The binder, an antibody Fv, covers a mostly helical surface of the FAD assembly factor SdhE from Alphaproteobacteria, where charged side chains lie among aromatic and aliphatic ones.

Target sequence: MDTRRRKLKFRAWRRGFREMDLLMGSFADQYLDTYDAAQLDQFEALLDLPDWEVFAWLVGQNEVPEDDRSMVLDQLIAFKYAAQAG

Starting antibody: VH: EVQLVQSGAEVKKPGESLKISCKGSGYTFTDFKIGWVRQMPGKGLEWMGDISPDNGRAYYSEKFKVQVTISADKSISTAYLQWSSLKASDTAMYYCARAAEDSPILLAYWGQGTLVTVSS VL: DIVMTQTPLSLSVTPGQPASISCRSSQSLQGILFGTFLHWYLQKPGQSPQLLIYEVSNRFEGVPDRFSGSGSGTDFTLKISRVEAEDVGVYYCMQDAKDPPTFGQGTKVEIK

Predicted starting complex, target first:
Amino acid sequence: MDTRRRKLKFRAWRRGFREMDLLMGSFADQYLDTYDAAQLDQFEALLDLPDWEVFAWLVGQNEVPEDDRSMVLDQLIAFKYAAQAG
Amino acid sequence: EVQLVQSGAEVKKPGESLKISCKGSGYTFTDFKIGWVRQMPGKGLEWMGDISPDNGRAYYSEKFKVQVTISADKSISTAYLQWSSLKASDTAMYYCARAAEDSPILLAYWGQGTLVTVSS
Amino acid sequence: DIVMTQTPLSLSVTPGQPASISCRSSQSLQGILFGTFLHWYLQKPGQSPQLLIYEVSNRFEGVPDRFSGSGSGTDFTLKISRVEAEDVGVYYCMQDAKDPPTFGQGTKVEIK
């Protein structure tokens, strides 16, 4: 596993509140090793956004703005329902 | 079987440096965070920070951020807590603790503690 | 930081009698997705802290069923149905819902 993926996984697990840590960290552990550079860019862009704003999209409190949609965000939204099982 | 064994008690003077250790055994060291917790004499517990031993990245409580350094040497399954210049107010018991298996952040397994006494 | 407030700070109990410890947080510890991030520790005299209860009500391995936890939101309770001599020590609630994790100030339980 290269340095970029290790750094992104670390960032994903340290969001500052527990639920976002669990969600982003578990997602990163499952998917980042399979991502290409463009997908890693999309994931990094999500980590750069305010965590409470991304969380509000994931739990359905706010709609995702069109400019913020990406394939990785769609995967993260789909992942949320699976992560609650385990 | 999970064990965290800490280095022995220390008596130091203000201004001296100190590095205390926490050696993990009975598990894969790099799979779990190690946290550090301070307990001042007669006081409660304070979370200081933690480290992910696989990548060596540490996170600190704001209170301790500039006062200590947390590090790990995964080749010998050991985490460290380090001061460059001790103060009398650093006198305390220091615990290391490992996360639970079912909750990778919750501190479930604790070392025996290292008493640090700083006095002139 | 989330402030954790325990009551009482000291408790003297006749062996075999129940004990109850309250913990209040300055913010809700209740998650939307994964649960409630409130835990209980016991520090017996001369020993390291040990995890008793995690996520409000789940007993950690080896913890007797006379220990139970309850509560939600900002208000939580640890109960010991029948206090035994080995239960003496300082009990701490702790949250890891938001960084940094924080502990309550502790409740000392003694046998009278």

Residues are numbered sequentially along each chain, not by an antibody scheme. Every structure and change in binding described here is a prediction, not a measurement. Each mutant is compared with the template, the best design so far.

## Mutant 1

What follows from heavy-chain Asp50Glu, Tyr59Met and Ser103Arg with light-chain Phe34Leu? Heavy-chain Asp50 and Tyr59 meet target Arg14, Ser103 has no steady partner, and light-chain Phe34 touches target Glu19, Leu22 and Leu23.

Predicted affinity is far lower. The complex cannot be modelled reliably, so the cause stays open.

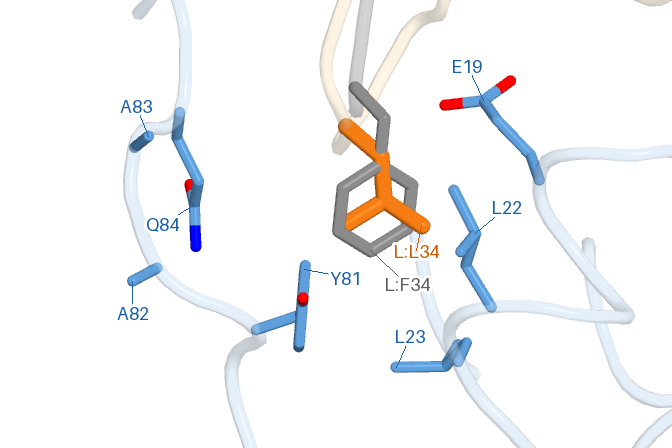
Light-chain Phe34Leu, old side chain gray and new orange, with target residues including Glu19, Leu22 and Leu23 in blue. Throughout, dashed lines are the polar contacts of just the one model drawn; the text follows the consensus of the predictions, so the two can differ.

## Mutant 2

How do heavy-chain Lys33Phe, Arg57Leu and Ile105Leu fare with light-chain Phe37Tyr? The lysine lies near target Arg14, the arginine on Lys7 and Phe10, the isoleucine on Arg18, and the phenylalanine on Arg18, Glu19 and Leu22.

Computed binding goes up sharply, and this becomes the template. Heavy-chain Phe33 and Leu105 reach target Trp13, heavy-chain Leu57 keeps target Phe10, and light-chain Tyr37 hydrogen-bonds to target Glu19. Removing positive charges beside a positive surface probably helps, though no replacement is tested alone.

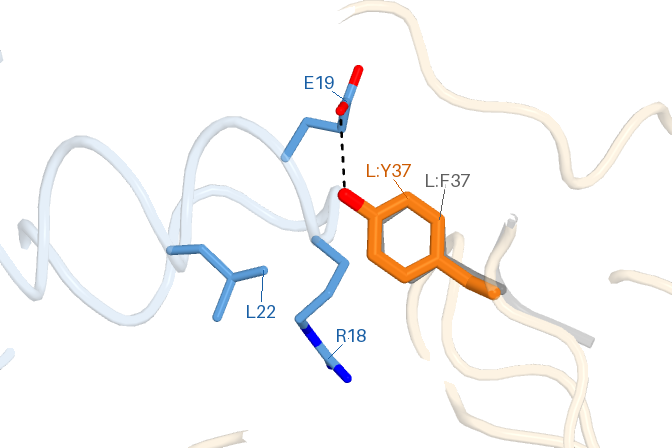
Light-chain Phe37Tyr with target Arg18, Glu19 and Leu22.

## Mutant 3

What about light-chain Tyr37Asn and Asp99Asn? The tyrosine bonds to target Glu19, while the aspartate meets target Gly16 and Arg18, near Asp21.

The mutant is predicted to bind much more weakly, with no dependable structure. Losing both ring and charge may be responsible.

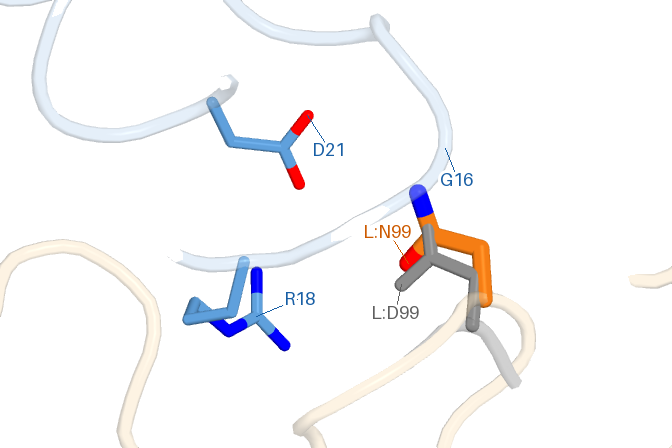
Light-chain Asp99Asn with target Gly16, Arg18 and Asp21.

## Mutant 4

What do heavy-chain Asp50Ser, Asn55Ser and Pro104Arg do alongside light-chain Tyr37Arg? In order, the old residues touch target Arg14; Arg6; Trp13 and Leu22; and Arg18, Glu19 and Leu22.

Computed binding goes down steeply. Heavy-chain Ser50 hardly reaches target Arg14, heavy-chain Arg104 finds no steady partner, and light-chain Arg37 sits beside target Arg18, which likely repels it.

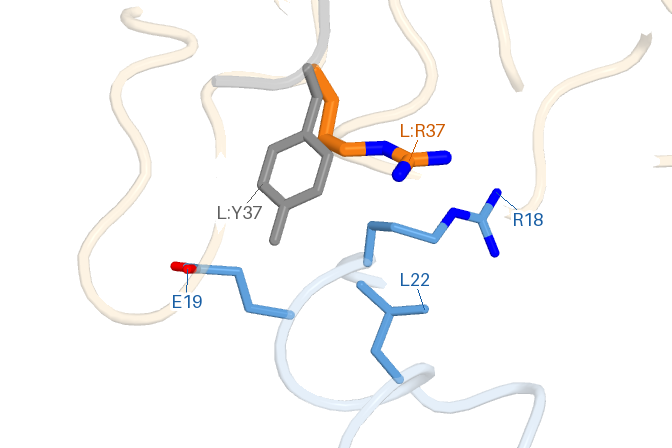
Light-chain Tyr37Arg with target Arg18, Glu19 and Leu22.

## Mutant 5

What happens with light-chain Phe34His and Asp96Ala? The ring rests on target Leu22 and Leu23, and the aspartate forms a salt bridge with target Arg18.

Predicted affinity is much lower. No trustworthy pose emerges, but a more polar ring and a missing charge are plausible causes.

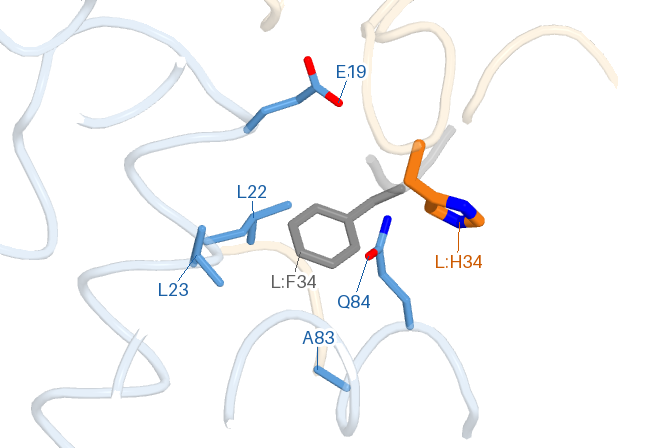
Light-chain Phe34His with target Glu19, Leu22 and Leu23.

## Mutant 6

How does binding respond to heavy-chain Pro104Trp and light-chain Asp96Gln? The proline lies against target Trp13 and Leu22, and the aspartate pairs with target Arg18.

Computed binding goes far down. The tryptophan touches target Trp13, but heavy-chain Phe33 and Leu105 lose it, suggesting crowding. The neutral glutamine cannot keep the salt bridge.

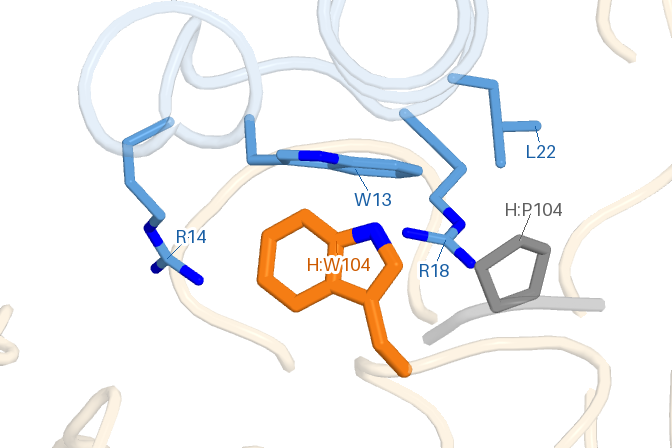
Heavy-chain Pro104Trp with target Trp13, Arg14, Arg18 and Leu22.

## Mutant 7

And heavy-chain Pro104Lys with light-chain Gly31Ser? The proline contacts target Trp13 and Leu22, while the glycine grazes target Glu19.

This pair is predicted to bind far more weakly. The lysine gains a salt bridge to target Asp29, but light-chain Tyr37 loses its hydrogen bond and light-chain Asp96 its salt bridge. Those central losses may outweigh the gain.

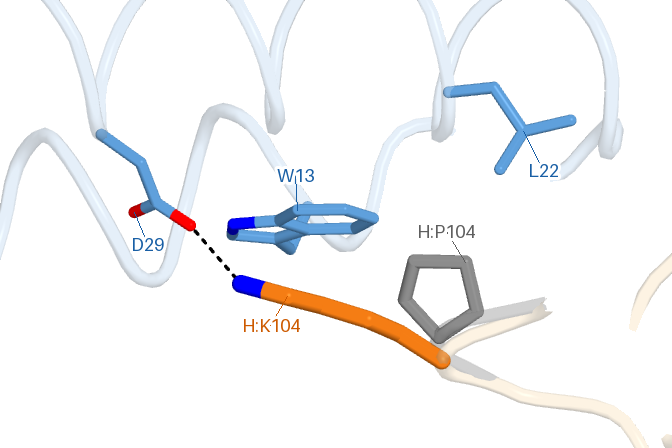
Heavy-chain Pro104Lys with target Trp13, Leu22 and Asp29.

## Mutant 8

What comes of light-chain Gly31Asn and Tyr37Arg? The glycine skims target Glu19, to which the tyrosine hydrogen-bonds.

Predicted affinity is far lower. The antibody shifts, the arginine touches only target Leu22, and light-chain Ile32 loses its backbone bond to target Glu19. Repulsion from target Arg18 may contribute.

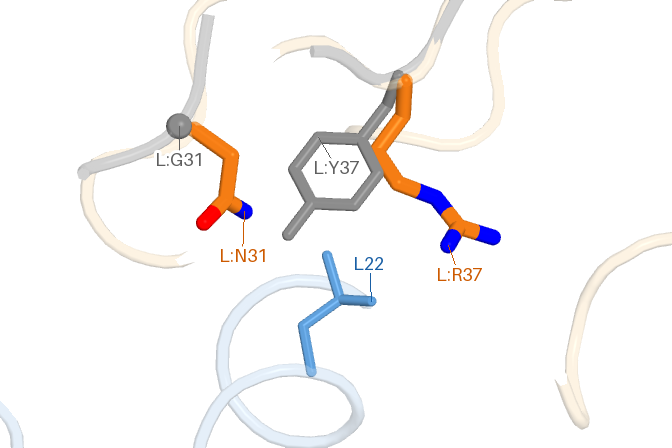
Light-chain Tyr37Arg and Gly31Asn with target Leu22, the old binder laid onto the new pose.

## Mutant 9

What if heavy-chain Asp50Arg and Pro104Gln join light-chain Asp96Gly and Asp99Asn? The heavy-chain aspartate pairs with target Arg14, the light-chain aspartates with target Arg18, and the proline touches target Trp13 and Leu22.

Computed binding goes down heavily, and the pose is uncertain. Stripping the target's arginines of acidic partners is a likely cost.

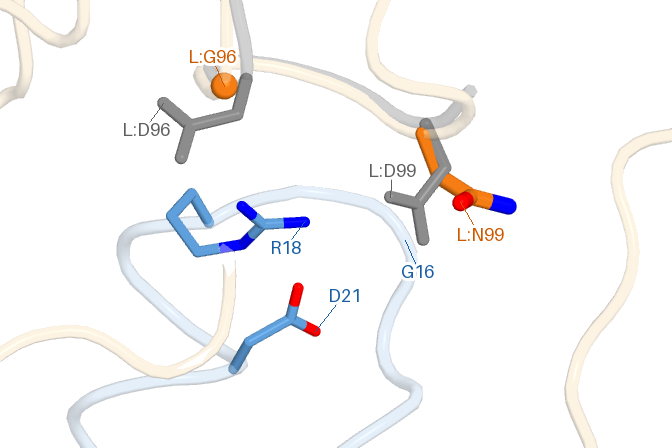
Light-chain Asp99Asn and Asp96Gly, laid onto the template's pose, with target Gly16, Arg18 and Asp21.

## Mutant 10

What is the effect of heavy-chain Leu57Ile and light-chain Ala97Met? The leucine rests on target Phe10, and the alanine bonds backbone to backbone with target Arg18.

Predicted affinity is about the same, and the template stays. Both interactions survive despite changes elsewhere, presumably because isoleucine resembles leucine and a backbone bond can accommodate different side chains.

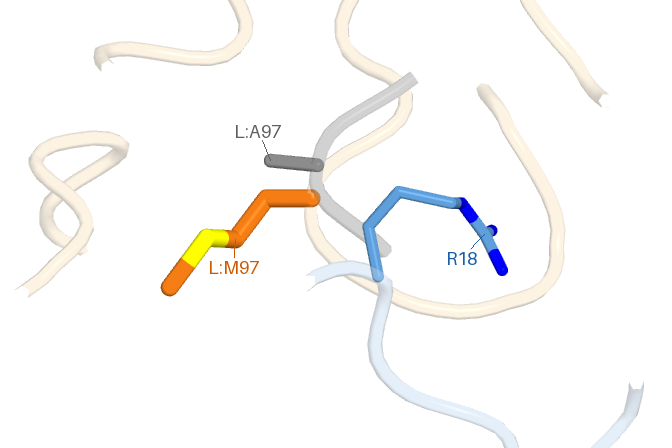
Light-chain Ala97Met with target Arg18.

## Mutant 11

How do heavy-chain Tyr59Asp and light-chain Tyr37Trp perform? The first tyrosine lies against target Arg14, and the second bonds to target Glu19.

The mutant is predicted to bind much more weakly, despite a new salt bridge to target Arg14. Tryptophan keeps the packing but not the hydrogen bond, so the missing hydroxyl may matter, as may the lost heavy-chain ring.

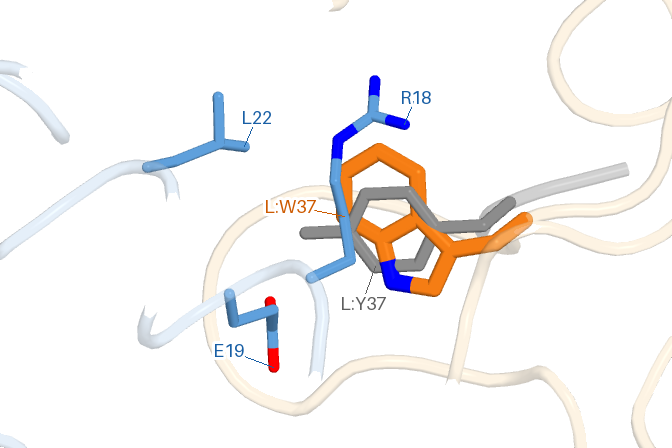
Light-chain Tyr37Trp with target Arg18, Glu19 and Leu22.

## Mutant 12

What results from heavy-chain Asp50Phe, Tyr59Phe and Leu105Phe with light-chain Gly31Glu? The aspartate and tyrosine meet target Arg14, the leucine touches target Trp13, Arg18 and Asp21, and the glycine brushes target Glu19.

Predicted affinity is much lower. Without a reliable structure, added bulk, a lost salt bridge and repulsion from target Glu19 are only possibilities.

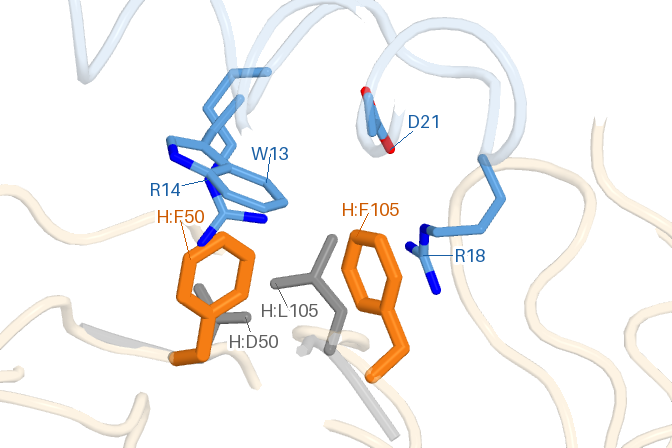
Heavy-chain Leu105Phe and Asp50Phe, laid onto the template's pose, with target Trp13, Arg14, Arg18 and Asp21.

## Mutant 13

What about heavy-chain Phe33Asp, Asp54Phe, Leu57Tyr and Ala58Met? The phenylalanine contacts target Trp13 and the leucine Phe10, while the aspartate and alanine just reach target Met1 and Phe10, respectively.

Computed binding goes down. Heavy-chain Asp33 pairs with target Arg14, and the new rings cover target Met1, Arg6, Lys7 and Phe10. These gains perhaps fail to repay the lost packing on target Trp13.

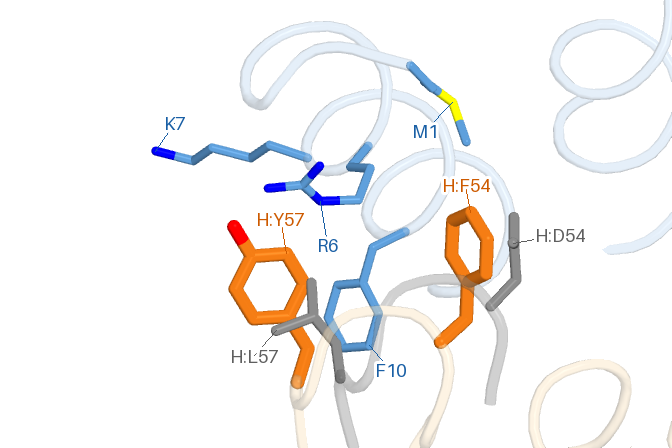
Heavy-chain Leu57Tyr and Asp54Phe with target Met1, Arg6, Lys7 and Phe10.

## Mutant 14

Where do light-chain Gly31Thr and Ala97Leu lead? The glycine grazes target Glu19, and the alanine's backbone bonds to target Arg18.

They give a far lower predicted affinity. The leucine keeps the backbone bond, but the threonine presses on target Glu19, which loses its hydrogen bonds to light-chain Phe34 and Tyr37. This loop may need glycine's small size.

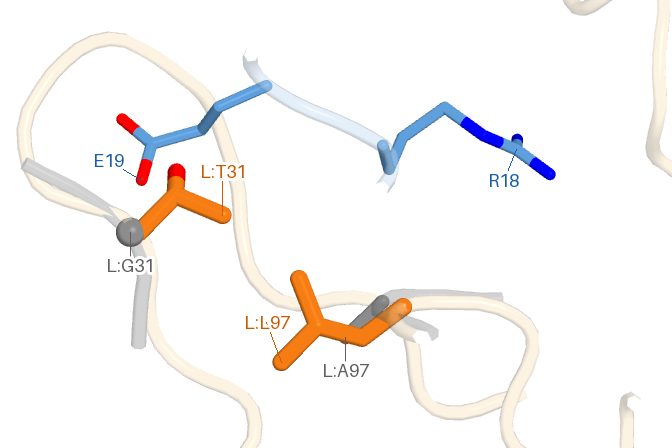
Light-chain Ala97Leu and Gly31Thr with target Arg18 and Glu19.

## Mutant 15

What do light-chain Tyr37Gln and Asp96Lys bring? Both old residues contact target Arg18, and the tyrosine also meets target Glu19 and Leu22.

Computed binding goes down sharply, with no credible pose. A lysine facing target Arg18 would be expected to turn attraction into repulsion.

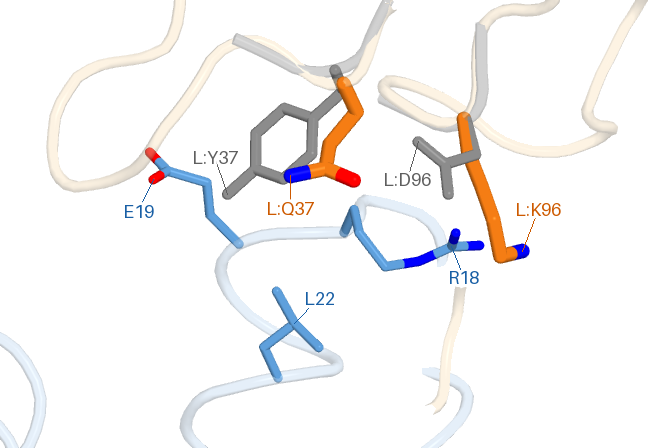
Light-chain Tyr37Gln and Asp96Lys, laid onto the template's pose, with target Arg18, Glu19 and Leu22.

## Mutant 16

How does heavy-chain Asn55Leu fare with light-chain Phe34Tyr? The asparagine touches target Arg6, and the ring lies on target Leu22 and Leu23.

This mutant is predicted to bind more tightly and becomes the template. The leucine spreads over target Met1, Arg6, Lys9 and Phe10, and its backbone bonds to Arg6. The tyrosine keeps the old contacts, so the leucine's broader packing is the likelier, though unproven, cause.

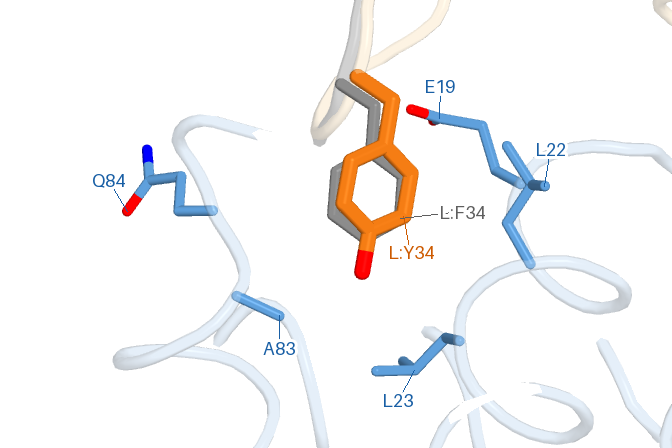
Light-chain Phe34Tyr with target Glu19, Leu22 and Leu23.

## Mutant 17

What happens with heavy-chain Ala58Ser and light-chain Leu33Arg? The alanine skims target Phe10, and the leucine nestles among target Glu19, Phe55, Val59 and Lys80.

Predicted affinity is far lower. The serine changes little. The arginine bonds to the backbone of target Leu58 but leaves Phe55 and sits near Lys80, probably trading hydrophobic packing for repulsion.

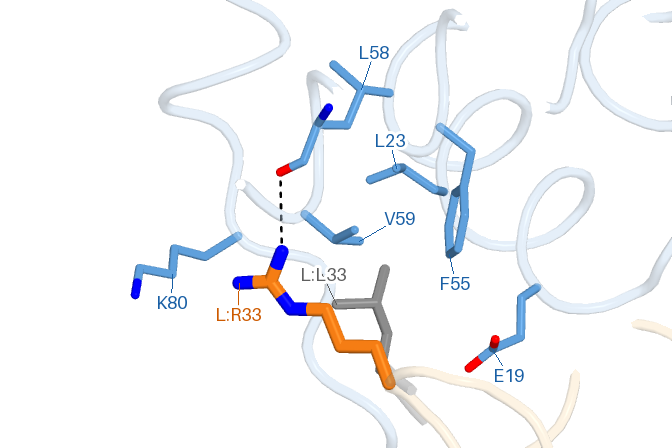
Light-chain Leu33Arg with target Phe55, Leu58, Val59 and Lys80.

## Mutant 18

What follows from light-chain Tyr34Phe and Ala97Tyr? The old tyrosine covers target Leu22 and Leu23, and the alanine holds target Arg18 through its backbone.

Computed binding goes up, and both replacements are kept. Light-chain Tyr97 retains the backbone bond and reaches target Phe17, while the restored phenylalanine also touches target Ala83. Added aromatic packing may explain the gain, though either replacement could contribute.

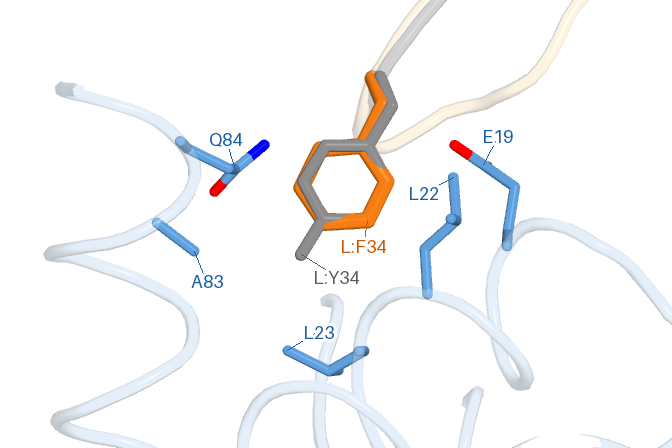
Light-chain Tyr34Phe with target Glu19, Leu22, Leu23 and Ala83.

## What the predictions favor

Mutant 18 is the best overall, with far higher predicted affinity than the start. It carries heavy-chain Lys33Phe, Asn55Leu, Arg57Leu and Ile105Leu, and light-chain Phe37Tyr and Ala97Tyr.

Final sequence: VH: EVQLVQSGAEVKKPGESLKISCKGSGYTFTDFFIGWVRQMPGKGLEWMGDISPDLGLAYYSEKFKVQVTISADKSISTAYLQWSSLKASDTAMYYCARAAEDSPLLLAYWGQGTLVTVSS VL: DIVMTQTPLSLSVTPGQPASISCRSSQSLQGILFGTYLHWYLQKPGQSPQLLIYEVSNRFEGVPDRFSGSGSGTDFTLKISRVEAEDVGVYYCMQDYKDPPTFGQGTKVEIK

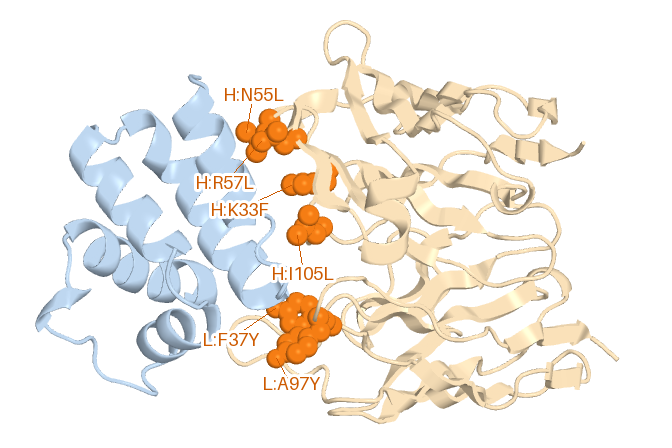
The whole final complex, target pale blue and binder pale orange, with side chains that differ from the start as orange spheres.

Because replacements always come in groups, the preferences at single positions are inferences. The predictions favor acidic partners for target Arg14 and Arg18, supplied by heavy-chain Asp50 and light-chain Asp96 and Asp99. Around target Phe10 and Trp13 they favor uncharged packing from heavy-chain Phe33, Leu55, Leu57, Tyr59 and Pro104, with Leu105 against target Arg18.

Target Glu19 is best held by the backbone of light-chain residues 32 to 34 and by light-chain Tyr37. Hydrophobic light-chain Ile32, Leu33 and Phe34 cover target Leu22, Leu23, Phe55 and Val59, and a ring at light-chain position 97 suits target Phe17.

The predictions argue against positive charge at heavy-chain positions 33 and 57 or light-chain positions 33 and 37. They also disfavor removing the paired aspartates and replacing heavy-chain Pro104 or light-chain Gly31. A new salt bridge is not enough to raise computed binding when established packing or hydrogen bonds are lost along with it.